# An antibody Fv against the DNA translocase FtsK

The target was the DNA translocase FtsK from Sphingobium, possibly a single domain of it.

Target sequence: MYEGHDGRPEPSRPAPAPTADDAERFTAALSLVVDHQNASTSWLQRQMRIGYNSAQRLIEELERKGVVGPPNHIGKRDVLISAGGQPAIAIATA

Starting heavy (HC) and light (LC) chains, each numbered sequentially: VH: QVQLQQSGADLVRPGASVKLSCTASGFTLTNFFIHWVKQRPEQGLEWIGRIDPKSDNTKYAPKFQDKATLTADTSSNTAYLQLSSLTSEDTAVYYCGRGVLFISWGQGTTLTVSS VL: DIVMTQSQKLMSTSVGDRVSITCKASQIINNSLAWYQQKPGQSPKPLIYLASSRNTGVPDRFTGSGSGTDFTLTINNVQSDDLADYFCLQSHSEPFTFGAGTKLELK

Computed backbone of the complex, before any changes:
């Protein structure tokens, strides 16, 4: 007998718990994307010298944290966090 | 492992200039903005400015525009903060930091300006 | 310049308590807010970035909340190791500015 779980969609398969190296990799990606105002997966891949799938996961986590926008129809993403003096794409407010 | 190693404590006389260093290990300096922060016990933390080591573009807080000069030497992976016309108000601990979110900090350099 | 106000300069608490340290921005900074812990003789230790994201190695009893102008660092189940100064930082626009800090001491 179970308690109160009916009707909820099953979540996506959970990712493995992050290691210390995963956290540093994310920190570097965050700083690179914001400092350079560049959310391109292939650019990030080259800066970090990592695989494309690894770079894509970092970009997707940056999206979840509100650092980059969703991809548009050509796959480009806006950087949503200012570099403090570099142009950022303004977030429209109602 | 990412590290920012700062130069050792310095004692200087009023009117002099000093150049503080911040050497990066575990990452390439030109990939990130390097920020500098001043800390005094009663004044708290103050942002001095930042440098993009790739382009040498700099920005300074207005308070530090005529006091601080930020430079970078890519061959030594080192950023520098030069402070000019030193006074007792420049006695502080100075930190460098990597990236706009200040997640990685150097250990700090204590500067004492004393006659 | 964006002024960051920490209205509580000093807070006294007991082990096991819950404390909330506030930080208010003079204008909207979205979520570009970080929290730091500093103990005497040490460099600031990053706790929270982007208002609510914990830095690596920070215990989950530290939580950040808020957006826009009003931000809170909450420490649940305060430990003696939490005796420190706590600062906020806005990185929304240059010059970046810090709160004046809140010193947390144990009774």

All structures and effects on binding described here were a computational model's estimates, presumably reasonable but never measured.

## The heavy chain near target His36 and the light chain near target Gly84

Trial 1 made the edits HC Ser55→Arg/Val100→Ala. Ser55 had no stable contact, while Val100 rested against target Val34 and hydrogen-bonded through its backbone to target Asp35. In the prediction, the pair seemed to help binding, and it became the baseline. Ala100 kept the bond but left Val34, and Arg55 grazed target His36. Elsewhere, HC Ile103 reached target Leu30, and LC Ser53 lost its bond to target Lys65. The valine's packing was apparently dispensable, though neither edit could be credited alone.

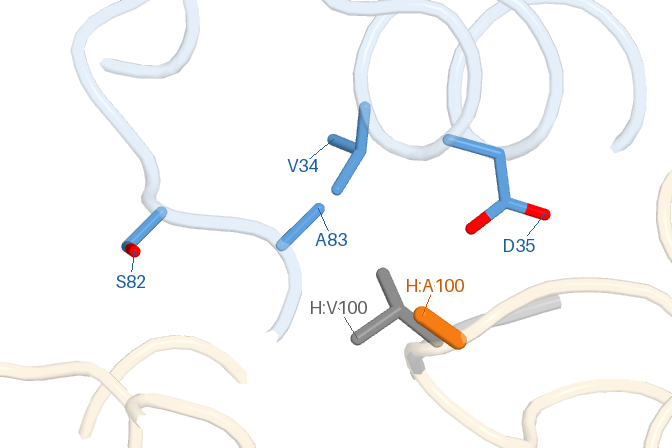
HC Val100→Ala, with the old side chain gray, the new one orange, and target Val34, Asp35, Ser82 and Ala83 blue. Dashes in these pictures mark polar contacts in a single prediction; some don't hold up in repeat predictions, and the text doesn't count them.

Trial 2 introduced LC Ser91→Asp/His92→Tyr, where the old residues made backbone hydrogen bonds to target Gly84 and Ser82, respectively. After these edits, the binder was predicted to lose affinity, and the baseline stood. Both bonds gave way to glancing contacts. A carboxylate is costly to strip of water, which may have made Asp91 a poor neighbor for this loop.

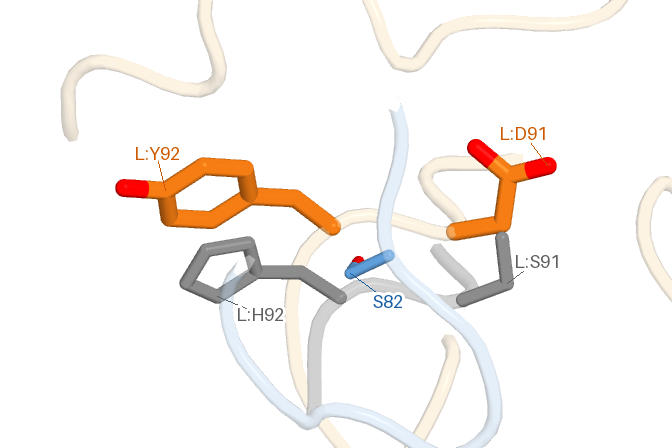
LC Ser91→Asp/His92→Tyr beside target Ser82.

Trial 3 tested HC Asp52→Leu/Asn57→Tyr at two CDR-H2 positions with no lasting target contact. The variant probably bound more strongly, according to the model, and was carried forward. Leu52 settled against target His36, while Tyr57 found no steady partner. HC Arg50 gained a hydrogen bond to the backbone of target Ala83, and HC Ile103 left target Leu30. Nonpolar cover for the histidine ring was a plausible benefit, although the leucine was not tested alone.

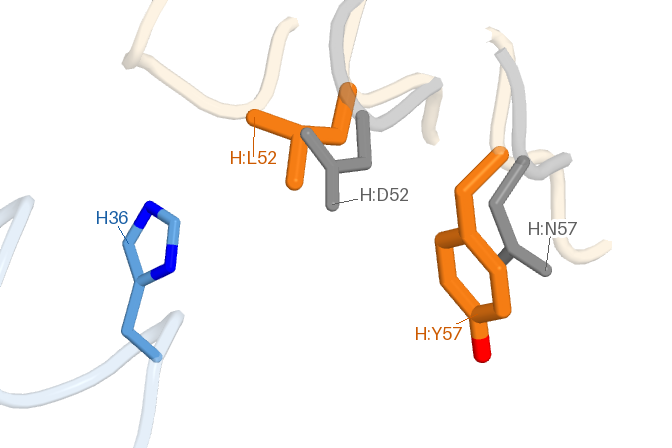
HC Asp52→Leu/Asn57→Tyr with target His36.

Trial 4 made LC Ser91→Gln/Ser93→Asn. In the baseline, both serines merely brushed the target loop running from Ser82 to Gly85. The edits seemed to hurt predicted binding greatly and were dropped. The new residues touched the loop just as lightly, and HC Arg50 lost its bond to target Ala83. Together with trial 2, this suggested little tolerance for anything larger than serine at LC position 91.

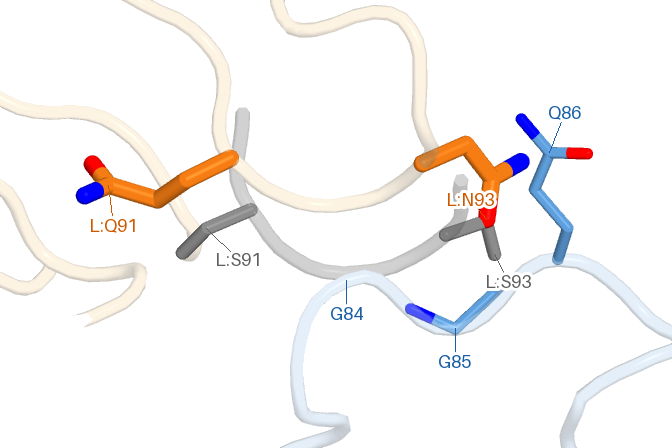
LC Ser91→Gln/Ser93→Asn with target Gly84, Gly85 and Gln86.

## CDR-H1 on the target helix and CDR-L3 on the loop

Trial 5 introduced HC Asn31→Asp/Ile103→Val. Asn31 hydrogen-bonded to target Gln47 and, through its backbone, to target His36, while Ile103 lay against target Thr27. After the edits, computed affinity was about level with the baseline, which was retained. Asp31 kept only the backbone bond, Val103 still met Thr27, and HC Ala100 gained contact with target Val34. The Gln47 bond was perhaps worth little, or its loss was offset.

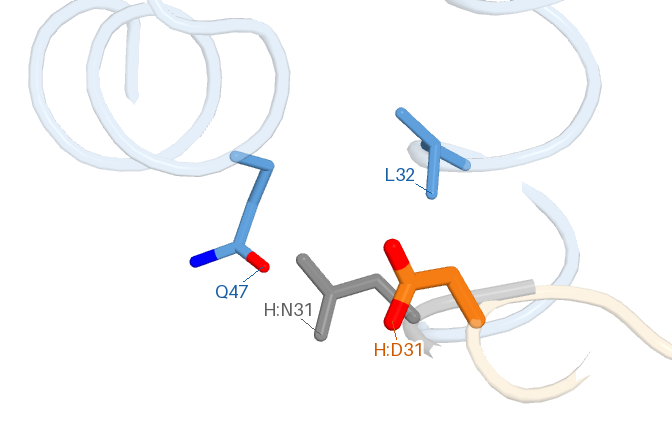
HC Asn31→Asp with target Leu32 and Gln47.

Trial 6 combined HC Phe32→Trp/LC Glu94→Ser. Phe32 sat against Ala28, Ser31 and Leu32 of the target helix, and Glu94 against target Gly84. This variant was predicted to bind far less strongly and was set aside. Trp32 lost Ser31, whereas Ser94 stayed on Gly84. HC Val2 and Arg98 lost their packing against the helix, while LC Tyr49 and Thr56 gained contacts with target Thr27 and Ala20. The bulkier indole may have shifted the helix across the binding site.

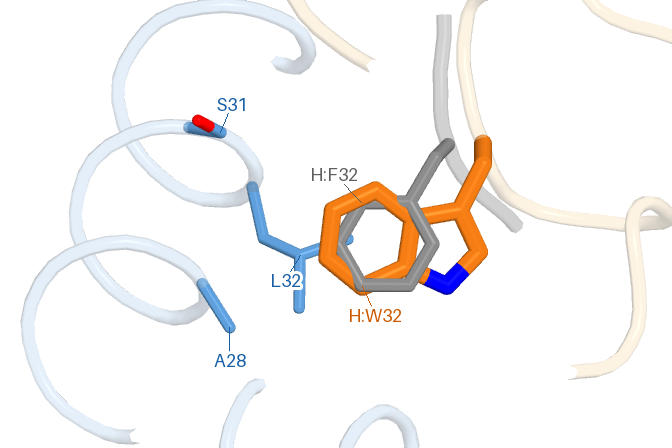
HC Phe32→Trp with target Ala28, Ser31 and Leu32.

Trial 7 tested HC Asn31→Leu/LC His92→Tyr. Asn31 still bonded to target His36 and Gln47, and His92 lay on target Ser82, with backbone bonds to it and to Gly84. The pair appeared to help modelled binding and entered the baseline. Leu31 kept the His36 bond and Tyr92 the Ser82 contacts, but their bonds to Gln47 and Gly84 disappeared. HC Arg55 now pressed on target His36, and LC Glu94 on target Gly85, so added packing may have outweighed the losses. Since Tyr92 was accommodated here, Asp91 became the likelier liability in trial 2.

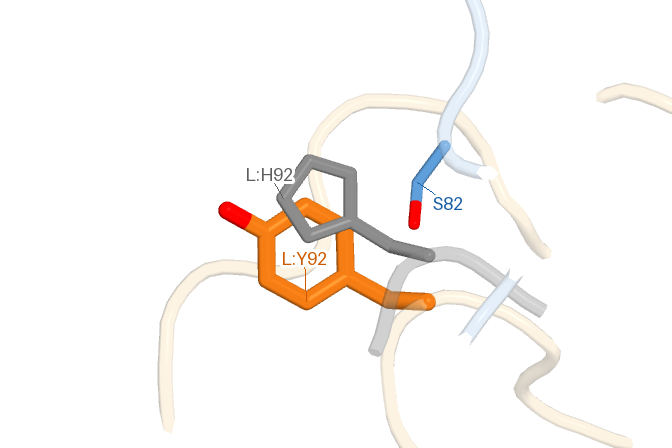
LC His92→Tyr beside target Ser82.

## CDR-L2 and the patch around target Ile81

Trial 8 made LC Leu50→Ile/Ser93→Arg. Leu50 rested on target Ile81, and Ser93 skimmed target Gly84. After these edits, the binder was expected to have lower affinity than the baseline, and neither was kept. Ile50 touched target Lys65 as well as Ile81, Arg93 made only faint contacts, and LC Glu94 left target Gly85. Isoleucine branches closer to the backbone than leucine and may have fitted less comfortably.

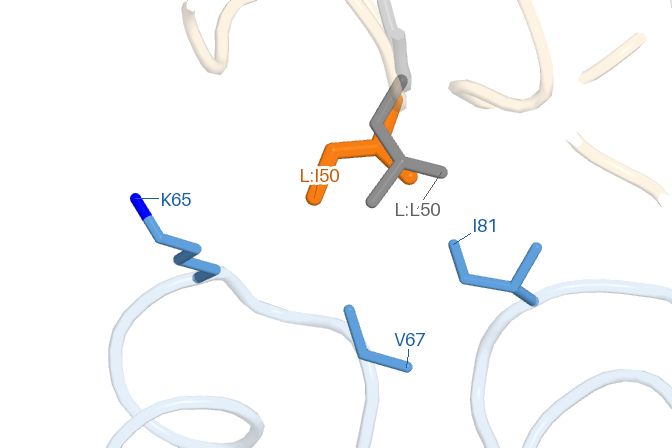
LC Leu50→Ile with target Lys65, Val67 and Ile81.

Trial 9 introduced LC Leu50→Ile/Ser52→Thr, changing the same leucine on target Ile81 and a serine with no steady contact. The variant probably bound less strongly, by the prediction, and was discarded. Ile50 again added target Lys65, and Thr52 remained unengaged. The light chain gained hydrogen bonds to target Ser82 and Gly84, but LC Glu94 lost its own bond to Gly84 and HC Arg55 released target His36. As the edit shared with trial 8, isoleucine was the main suspect.

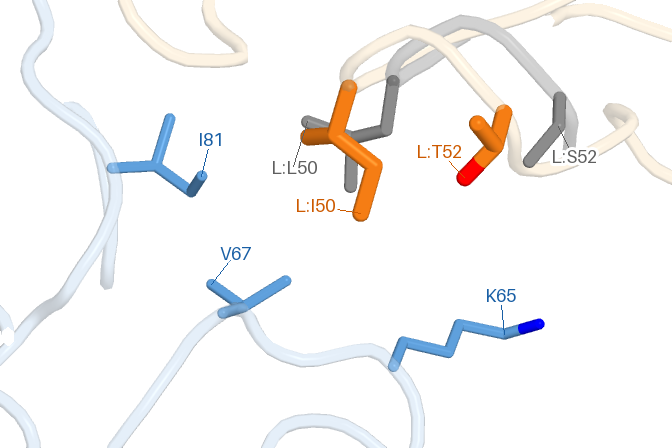
LC Leu50→Ile/Ser52→Thr with target Lys65, Val67 and Ile81.

Trial 10 tested LC Leu50→Thr/Glu94→Asp. Leu50 met target Ile81, while Glu94 lay along target Gly84 and Gly85 and shared a backbone bond with Gly84. The edits seemed to hurt computed binding, leaving the baseline unchanged. Thr50 still reached Ile81, but Asp94 lost both the bond and Gly85. Although new contacts formed elsewhere, HC Arg50 and Arg55 lost their hydrogen bonds to the target. Either shorter side chain might have altered how the Fv was seated.

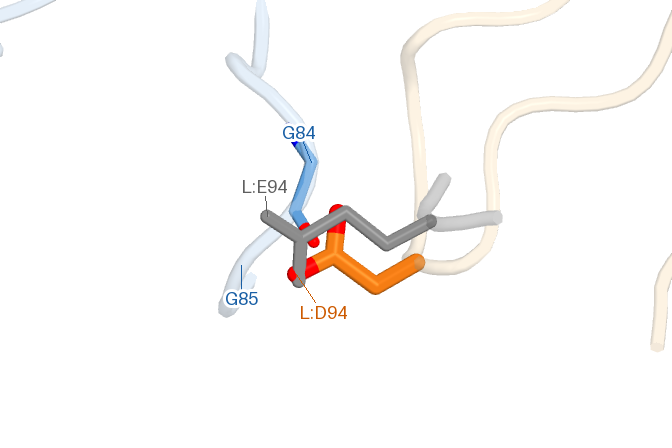
LC Glu94→Asp with target Gly84 and Gly85.

Trial 11 combined HC Phe32→Tyr/LC Leu50→Met, replacing the ring on the target helix and the leucine on target Ile81. After the edits, the binder showed a large predicted loss in affinity, and both were rejected. Tyr32 kept the same neighbors, and Met50 added target Val67. However, HC Phe33, Arg50 and Arg55 lost their hydrogen bonds to target Asp35, Ala83 and His36, respectively. As in trial 6, extra bulk at HC position 32 may have disturbed the fit, though methionine could have contributed.

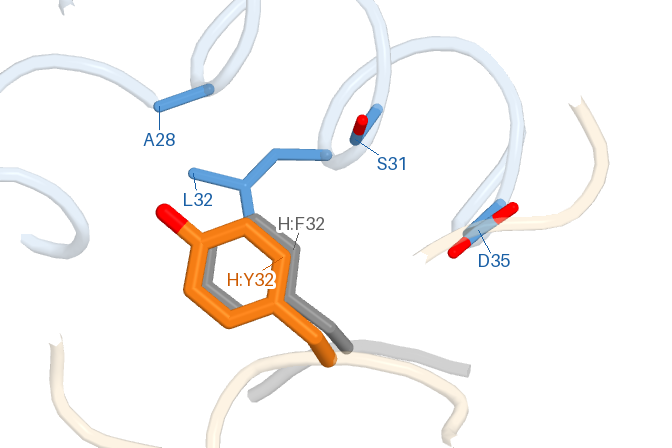
HC Phe32→Tyr with target Ala28, Ser31, Leu32 and Asp35.

## CDR-H3 and the edge of CDR-L3

Trial 12 made HC Phe102→Met/LC Ser93→Arg. Phe102 had no persistent target contact, and Ser93 only grazed target Gly84. The pair seemed to help predicted binding and became the baseline. Neither new residue engaged the target more than its predecessor, although HC Ala100 gained packing against target Ala83. The contacts at the edited sites did not explain the gain, but the result further implicated Ile50 rather than Arg93 in trial 8.

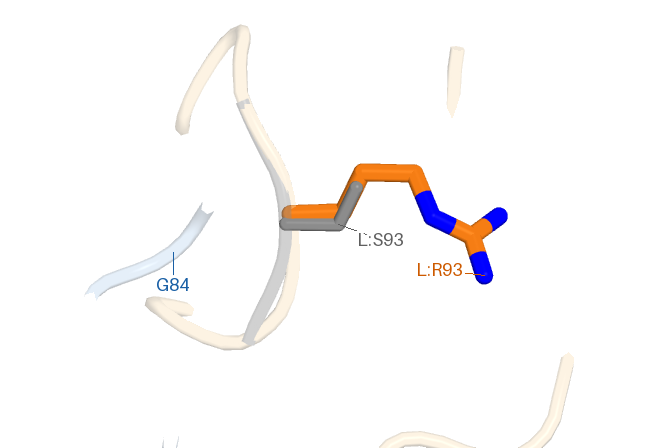
LC Ser93→Arg beside target Gly84.

Trial 13 introduced HC Gly99→Asp/LC Arg93→Lys. Gly99 lightly touched target Ser31 and Asp35, as Arg93 did target Gly84. After these edits, modelled affinity fell far below the baseline, which stayed in place. Asp99 pressed against Ser31 and hydrogen-bonded to it, Lys93 remained peripheral, and HC Arg55 lost its packing on target His36. Crowding where glycine had left room, perhaps with repulsion from Asp35, probably cost more than the new bond returned.

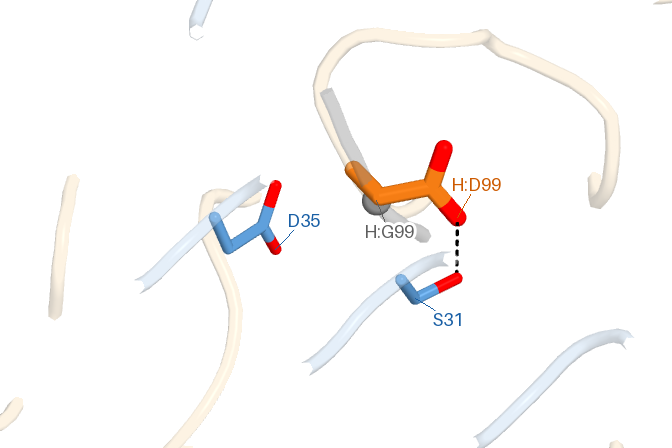
HC Gly99→Asp with target Ser31 and Asp35.

Trial 14 tested HC Phe33→Arg/Gly99→Asn. Phe33 lay on target Asp35 and bonded to it through the backbone, while Gly99 skirted target Ser31 and Asp35. The variant was expected to bind far less strongly and was not kept. Arg33 preserved the Asp35 contacts and bonded to the backbone of target Ala83, which HC Arg50 released. Asn99 engaged Ser31 as aspartate had, and HC Leu52 and Arg55 lost their packing on target His36. Because asparagine is neutral, bulk at position 99 was the simpler shared explanation, though Arg33 could also have been harmful.

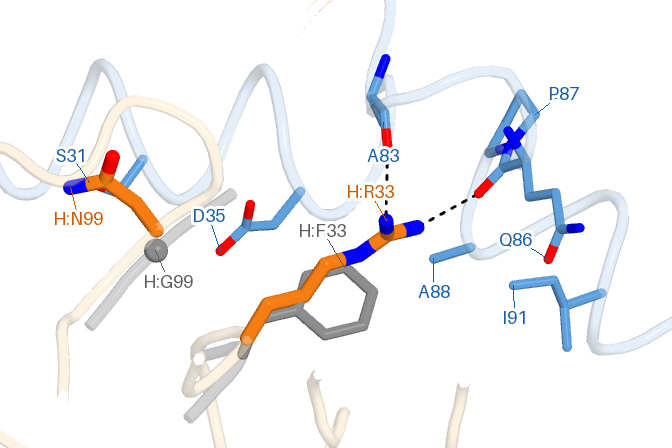
HC Phe33→Arg/Gly99→Asn with target residues including Ser31, Asp35 and Ala83.

Trial 15 combined HC Ser104→Thr/LC Arg93→Tyr, where the old residues brushed target Thr27 and Gly84, respectively. The edits seemed neutral for predicted binding, so the baseline remained. Both contacts stayed faint, and HC Tyr57 reached target Ile89. These marginal positions apparently tolerated some variety.

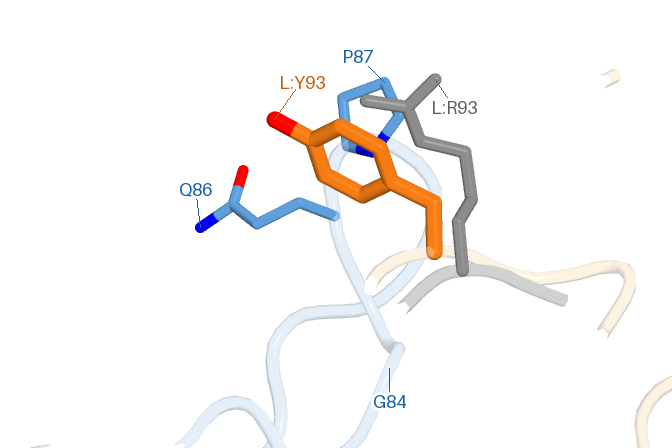
LC Arg93→Tyr with target Gly84, Gln86 and Pro87.

## The interface as a whole

The best design came from trial 12. It carried HC Asn31→Leu/Asp52→Leu/Ser55→Arg/Asn57→Tyr/Val100→Ala/Phe102→Met and LC His92→Tyr/Ser93→Arg. It was predicted to bind far better than the starting Fv, with a confidently modelled interface.

Final sequences: VH: QVQLQQSGADLVRPGASVKLSCTASGFTLTLFFIHWVKQRPEQGLEWIGRILPKRDYTKYAPKFQDKATLTADTSSNTAYLQLSSLTSEDTAVYYCGRGALMISWGQGTTLTVSS VL: DIVMTQSQKLMSTSVGDRVSITCKASQIINNSLAWYQQKPGQSPKPLIYLASSRNTGVPDRFTGSGSGTDFTLTINNVQSDDLADYFCLQSYREPFTFGAGTKLELK

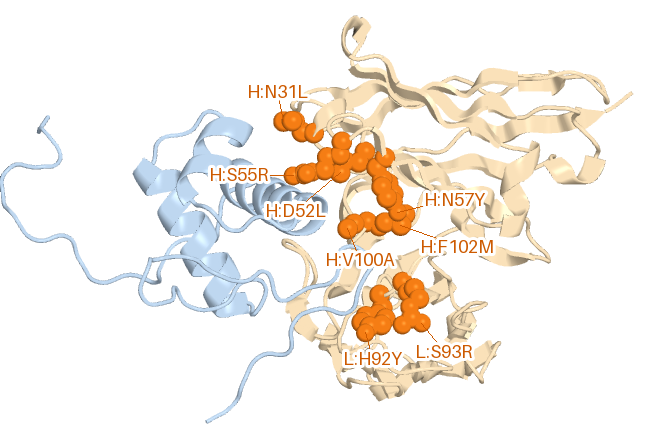
The whole final complex, with the target pale blue, the binder pale orange, and side chains that differ from the start as orange spheres.

Along the target helix, the predictions favored closely fitted nonpolar side chains: HC Phe32 against target Ala28, Ser31 and Leu32, HC Leu101 on target Leu30, and isoleucine or valine at HC position 103 on target Thr27. At the helix end, the backbones of HC Phe33 and Ala100 held target Asp35. Target His36 was met by the backbone of HC Leu31 and by the leucine, lysine and arginine at HC positions 52, 54 and 55.

On the target loop, the predictions favored LC Leu50 against Ile81, aromatic LC Tyr92 and Phe96 against Ser82 and Gly84, and hydrogen bonds to the target backbone from HC Arg50 and LC Glu94. LC position 93 was comparatively permissive.

The predictions disfavored variants with a larger aromatic in place of HC Phe32, a side chain in place of HC Gly99, a bigger residue than LC Ser91, a shorter one than LC Glu94, or any tested substitute for LC Leu50. Each preference was inferred from paired edits. Together they favored preserving the fit at these sites and adding packing around target His36.